# A nanobody against a bacterial nucleotidyltransferase domain

A glutamine on a target helix, met by several nanobody side chains at once, was the most distinctive residue of this site. The target was a bacterial polymerase beta nucleotidyltransferase domain-containing protein. All structures and binding effects described here were computed, and none was tested by experiment.

Target sequence: MLKYGLPPDQIEKIQAIFAKYPQVKRVLLYGSRAKGDYRNGSDIDLTLLGESLDLAVQFDLENELDDLLLPYKIDLSIFQHIDNPSLLAHIQRVGLPFFVRSENVVQV

Starting nanobody: EVQLVESGGGLVQPGRSLTLSCAASGFTSSISFVGWYRQAPGKQRELVAAIGSGNLVYADSVKGRFTISRDNAKNSIYLQMNSLRPEDTALYYCAAFDVVTVESYWGQGTQVTVSS

Computed backbone of the complex, before any changes:
Amino acid sequence: MLKYGLPPDQIEKIQAIFAKYPQVKRVLLYGSRAKGDYRNGSDIDLTLLGESLDLAVQFDLENELDDLLLPYKIDLSIFQHIDNPSLLAHIQRVGLPFFVRSENVVQV
Amino acid sequence: EVQLVESGGGLVQPGRSLTLSCAASGFTSSISFVGWYRQAPGKQRELVAAIGSGNLVYADSVKGRFTISRDNAKNSIYLQMNSLRPEDTALYYCAAFDVVTVESYWGQGTQVTVSS
Repeated sequence: MLKYGLPPDQIEKIQAIFAKYPQVKRVLLYGSRAKGDYRNGSDIDLTLLGESLDLAVQFDLENELDDLLLPYKIDLSIFQHIDNPSLLAHIQRVGLPFFVRSENVVQV
Repeated sequence: EVQLVESGGGLVQPGRSLTLSCAASGFTSSISFVGWYRQAPGKQRELVAAIGSGNLVYADSVKGRFTISRDNAKNSIYLQMNSLRPEDTALYYCAAFDVVTVESYWGQGTQVTVSS
């Protein structure tokens, strides 16, 4: 029942926070949980994609994620701001979809 | 279908310049960035330079010497390589990354050899 070594209800809680922010169009998972070589306490490494993402949105997301009180460190970055070539190459090699905003569904 | 074809490789002397070109076709709006990788014999492929939607990225070893650029009208990506060194010798690949399918696309590579 684990995905990326995480319980489904914890994944859903994290995804629900991303869903609150229209600027977040997609989130990719990378690092050990994407590679499959994680340990129980491993970080959750996530990178945000979208439009109008900035440090203020990232700060708000980090605060909301911290408020979940999950037993993991959640590392956030904005993909378009990454300037580390090794990190970009790693994300290209191992990245997995973690969250995708539906653009074709009318919400009531 | 995404296709990438590199050209412009060759043998050059140290300190000289070379321009690589990558002809791209079949790009969708979901291609998040394009770039150049290189692989020297016995080494892992490494990202050399990339153009994303909001940034330019360079490996430390090439900063100040290499410049990536893109010409959307010609569907081409260029790597201007100045002050070439023997350690720049590698097979150079053009690459593109699609964030929707989470896939990378690669050309076949063009060889750059820097030697006296």

Numbering runs sequentially along each chain, not by an antibody scheme. The glutamine, target Gln92, initially touched binder Phe33, Tyr37, Phe97 and Ser104. The binder's third antigen-binding loop, CDR3, also reached the target's strands, while CDR2 lay along target Gln80 to Leu88. Each round made one edit to the parent sequence, the best binder up to that point.

## CDR3 along the strands and the glutamine

In round 1, Val100 to Leu in the binder's CDR3 lost much predicted strength against the parent sequence. Valine had rested against target Arg26. The leucine variant could not be placed reliably on the target, so no contacts were available to explain the loss.

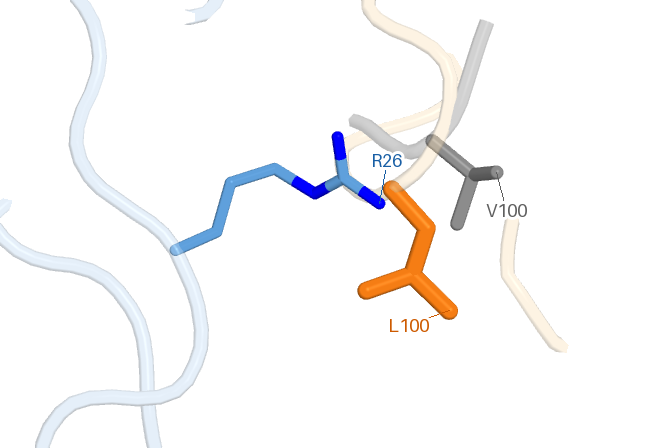
Binder Val100 to Leu beside target Arg26, with the old side chain gray, the new one orange and the target blue. Throughout, dashed lines are the polar contacts of just the one model drawn; only those that persist from model to model count as bonds in the text.

Once Val99 to Thr was made in round 2, the modelled interaction was roughly preserved. Threonine, similar in shape to valine, kept the contact with target Leu49 and added Phe79, while binder Leu47 lost touch with target Leu88. The edit was not kept.

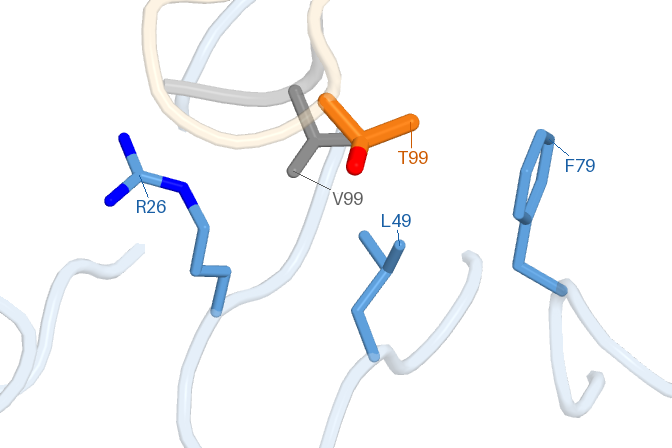
Val99 to Thr, with target Arg26, Leu49 and Phe79.

For Glu103 to Tyr in round 3, predicted binding strength shrank sharply. This CDR3 glutamate had no consistent partner on the target, and the variant's pose was uncertain. The contacts did not reveal why trading a charge for a ring cost so much.

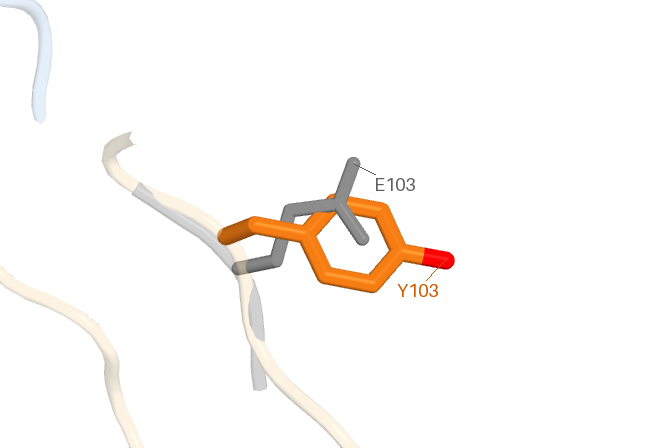
Glu103 to Tyr, with no target residue near enough to draw.

With Ser104 to Asn in round 4, the computed association was strongly disfavored. Serine had hydrogen bonded to target Gln92, whereas the variant had no dependable pose. Asparagine can also form hydrogen bonds, but its larger amide may not have suited the spacing.

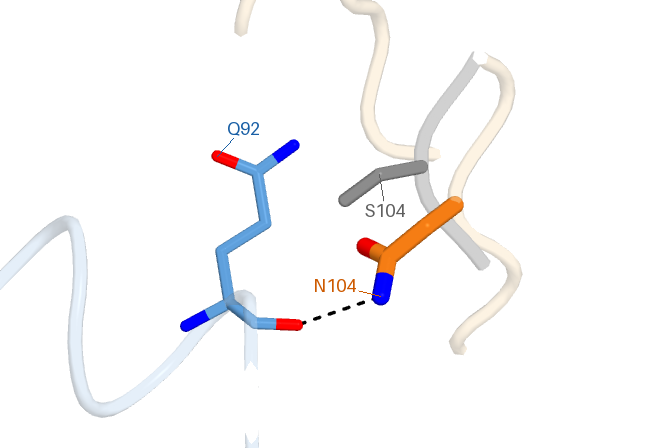
Ser104 to Asn, with target Gln92.

The Val99 to Trp variant of round 5 lost a great deal of predicted strength. Valine had sat against target Leu49, and the new complex could not be modelled with confidence. Since threonine had been tolerated, the bulk of the indole was a plausible cause.

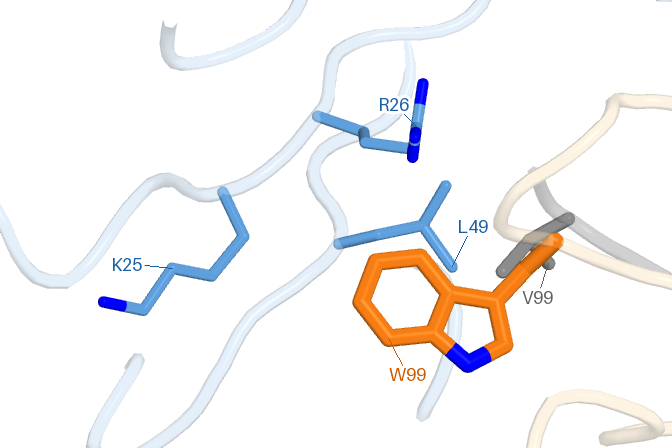
Val99 to Trp, with target Lys25, Arg26 and Leu49.

## CDR2 at the start of the helix

Once Val57 to Leu was made in round 6, the modelled interaction was severely undermined. Valine had fitted against target Asp83, Pro85 and Leu88, where a loop runs into the helix. The variant gave no trustworthy pose, perhaps because leucine reached too far for that surface.

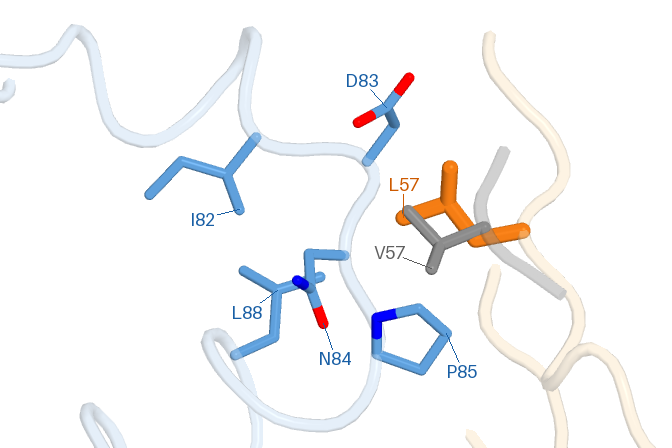
Val57 to Leu, with target Asp83, Pro85, Leu88 and their neighbors.

## CDR3 and CDR1 around the strands

For Val102 to Thr in round 7, predicted binding strength grew, and the edit entered the parent sequence. Threonine retained valine's contacts with target Gly95 and Pro97 and added Leu96. Replacing a methyl with a hydroxyl probably suited the accessible backbone around the glycine.

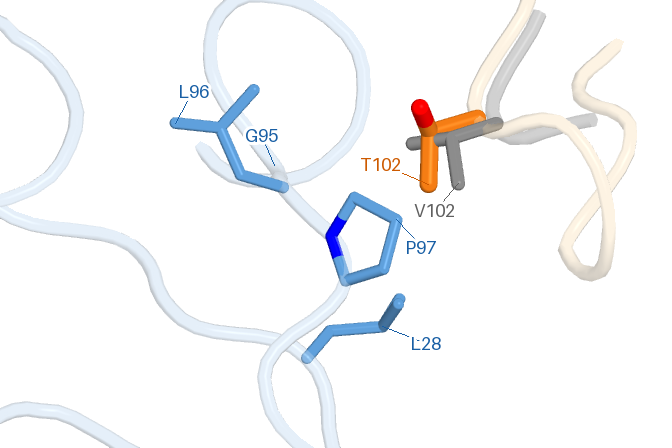
Val102 to Thr, with target Leu28, Gly95, Leu96 and Pro97.

With Ser32 to Asp in round 8, the computed association was favored, and this CDR1 edit was carried forward. Serine had only grazed target Phe79, and aspartate had no steady partner at this stage, so the benefit may have been indirect. Binder Phe33 gained packing against target Phe79 and binder Asn55 bonded to that residue's backbone, while binder Ser104 lost its packing against target Gln92.

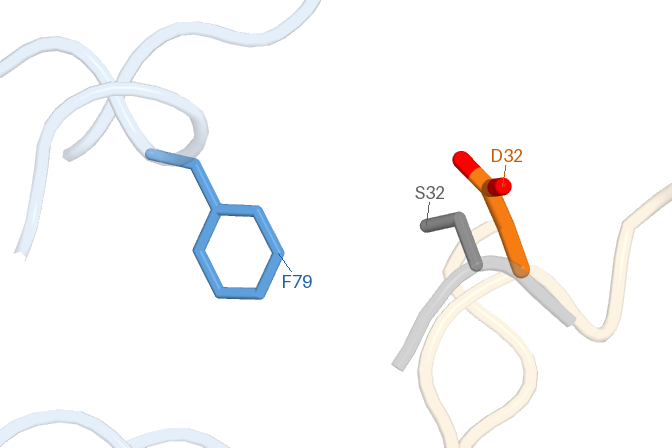
Ser32 to Asp, with target Phe79.

The Val99 to Phe variant of round 9 lost predicted strength against the parent sequence. The ring touched target Arg26 and Phe79 as well as Leu49. However, binder Tyr37 left target Ala89, and binder Thr102 lost a hydrogen bond it had by then formed to the backbone of target Gly95. The larger side chain seemed to gain local contact at the expense of the wider fit.

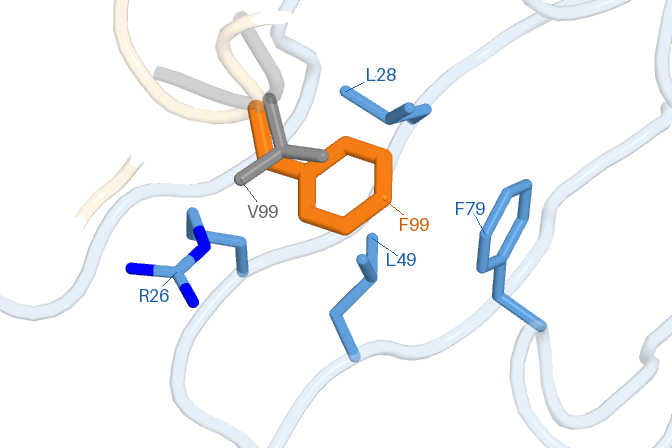
Val99 to Phe, with target Arg26, Leu28, Leu49 and Phe79.

Once Val99 to Thr was made again in round 10, the modelled interaction was strengthened, and the edit was kept. Threonine still lay against target Leu49 but now hydrogen bonded to Arg26, which valine's side chain cannot do. Binder Ser104 also regained a hydrogen bond to target Gln92. The same edit had been neutral before Thr102 and Asp32 entered the binder, so its value apparently depended on context.

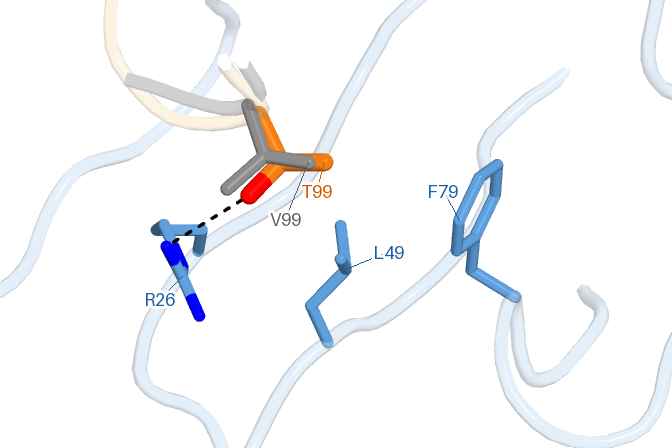
Val99 to Thr, with target Arg26, Leu49 and Phe79.

For binder Val100 to Leu in round 11, predicted binding strength grew, and leucine joined the parent sequence. It maintained the contact with target Arg26 and reached the target's own Val100, plausibly burying more nonpolar surface. This edit had fared very poorly in round 1. Three edits separated the two parent sequences, and none could be credited alone for the reversal.

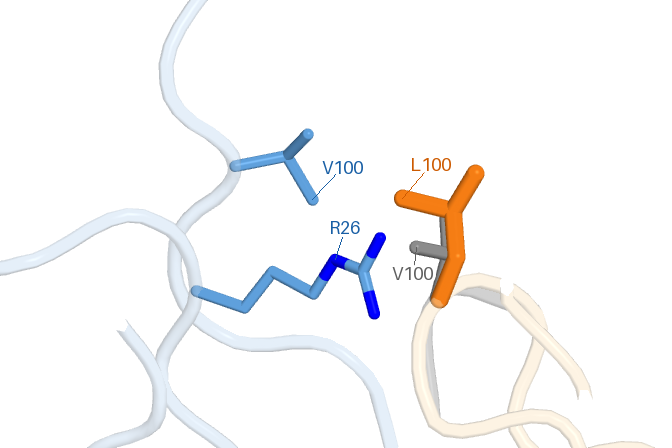
Binder Val100 to Leu, with target Arg26 and target Val100.

With Thr102 to Val in round 12, the computed association was disfavored, so threonine stayed. Valine touched target Gly95, Leu96 and Pro97 and even added Leu28, but could not hydrogen bond to the Gly95 backbone. Together with round 7, this suggested that the hydroxyl was worth more than extra nonpolar contact.

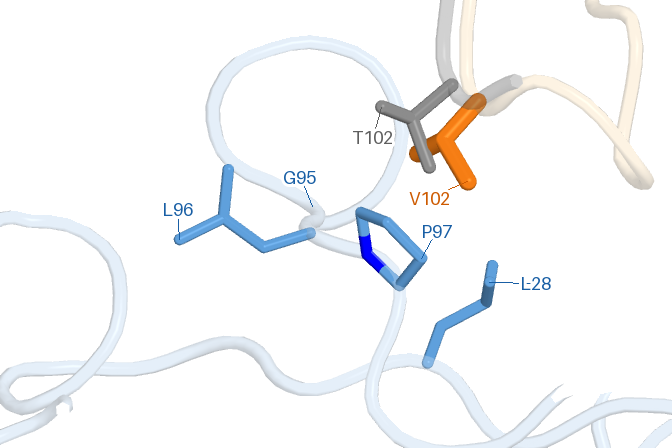
Thr102 to Val, with target Leu28, Gly95, Leu96 and Pro97.

## The base of CDR3 around target Gln92

The Ser104 to Tyr variant of round 13 lost much of its predicted strength. Serine had hydrogen bonded to both the backbone and side chain of target Gln92, whereas tyrosine merely leaned on that residue. Binder Tyr37 lost its hold on Gln92 too, and a salt bridge that had by then formed between binder Asp32 and target Arg26 disappeared. New contacts, including binder Gln44 with target Arg93, suggested that the ring had shifted the whole pose.

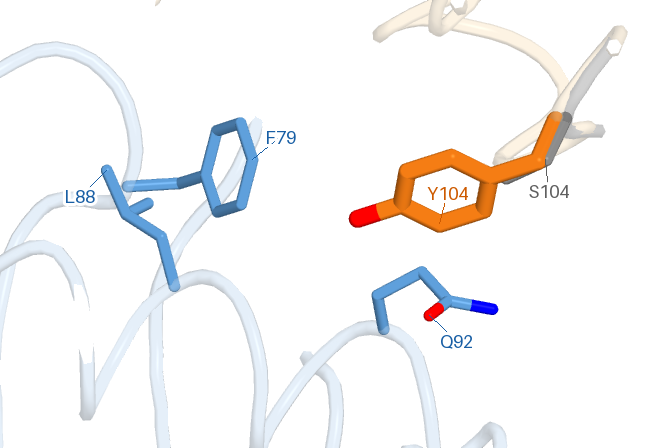
Ser104 to Tyr, with the old binder laid onto the new pose beside target Phe79, Leu88 and Gln92.

Once Ala95 to Gln was made in round 14, the modelled interaction stayed about level, and alanine was retained. Alanine had scarcely reached target Gln92, while glutamine hydrogen bonded to it. However, binder Ser104 lost its bond to the Gln92 backbone, and packing elsewhere was both gained and lost. The changes appeared to cancel.

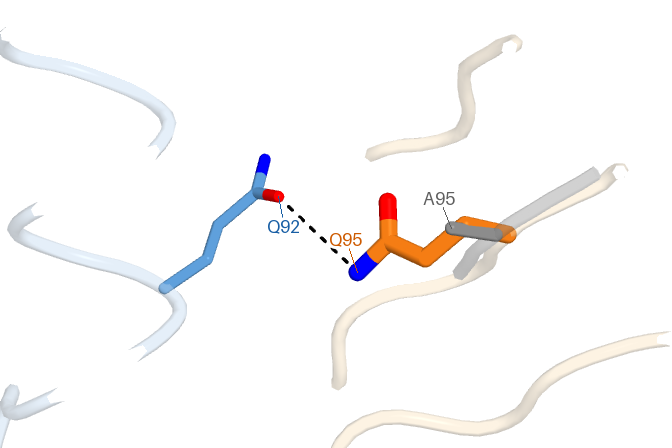
Ala95 to Gln, with target Gln92.

## CDR2 around target Pro85

For Val57 to Leu in round 15, predicted binding strength shrank. Leucine kept target Asp83 and Leu88 but lost Pro85, and binder Asn55 lost its hydrogen bonds to the backbones of target Phe79 and Ile82. Leucine had now fallen short in two backgrounds, possibly because its length displaced CDR2.

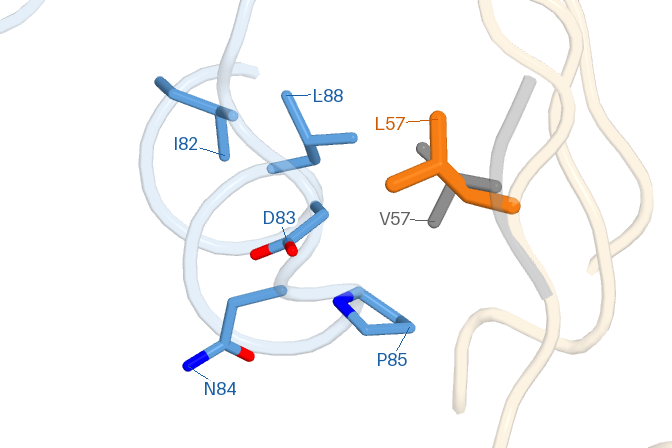
Val57 to Leu, with target Ile82, Asp83, Asn84, Pro85 and Leu88.

With Ala59 to Ser in round 16, the computed association was on par with the parent sequence, which stayed unchanged. Both side chains only brushed target Pro85, and the added hydroxyl found no partner on the target.

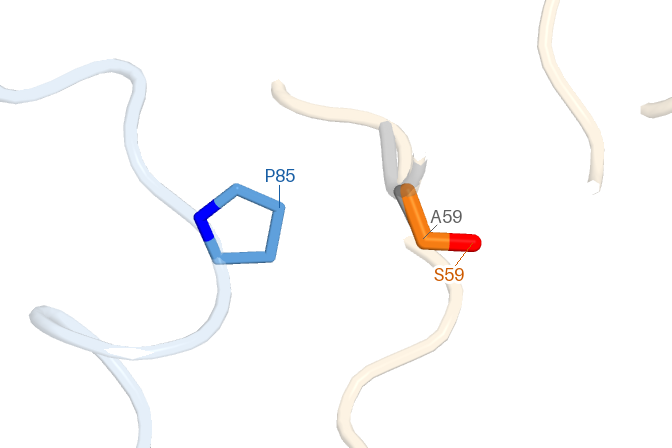
Ala59 to Ser, with target Pro85.

## The whole interface

The best design was the round 11 variant, carrying Ser32 to Asp, Val99 to Thr, Val100 to Leu and Val102 to Thr. Its interface was modelled with confidence, and its predicted binding ranked far above that of the start.

Final nanobody: EVQLVESGGGLVQPGRSLTLSCAASGFTSSIDFVGWYRQAPGKQRELVAAIGSGNLVYADSVKGRFTISRDNAKNSIYLQMNSLRPEDTALYYCAAFDTLTTESYWGQGTQVTVSS

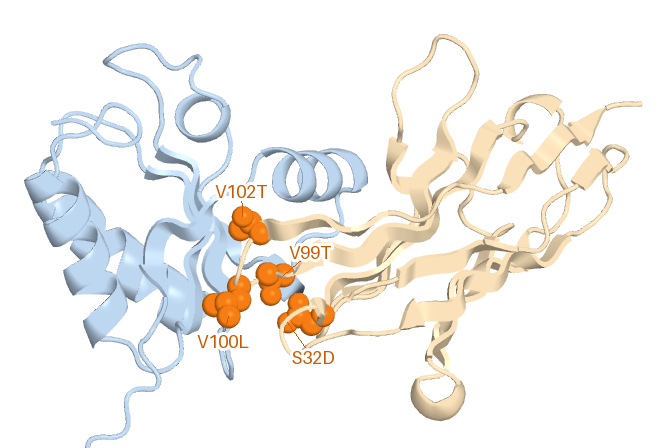
The final complex, with the target pale blue, the binder pale orange and the side chains that differ from the start as orange spheres.

The predictions favored a binder that held target Gln92 with Tyr37, Phe97 and a small hydroxyl side chain at 104, while binder Phe33 covered target Phe79 and Leu88. In CDR2, they favored compact Val57 against target Pro85, alongside hydrogen bonds from binder Ser53 and Asn55. Those two residues and the three aromatics were never edited, so their roles rested on contacts alone.

Toward the strands, the models preferred small polar side chains on the binder: Thr99 and Asp32 for target Arg26, and Thr102 for the backbone of target Gly95. Binder Leu100 helped in the background that already held those three. The predictions argued against aromatic rings at binder positions 99, 103 and 104, asparagine at 104 and leucine at 57, and they gave no reward for extra contact that came at the cost of established hydrogen bonds.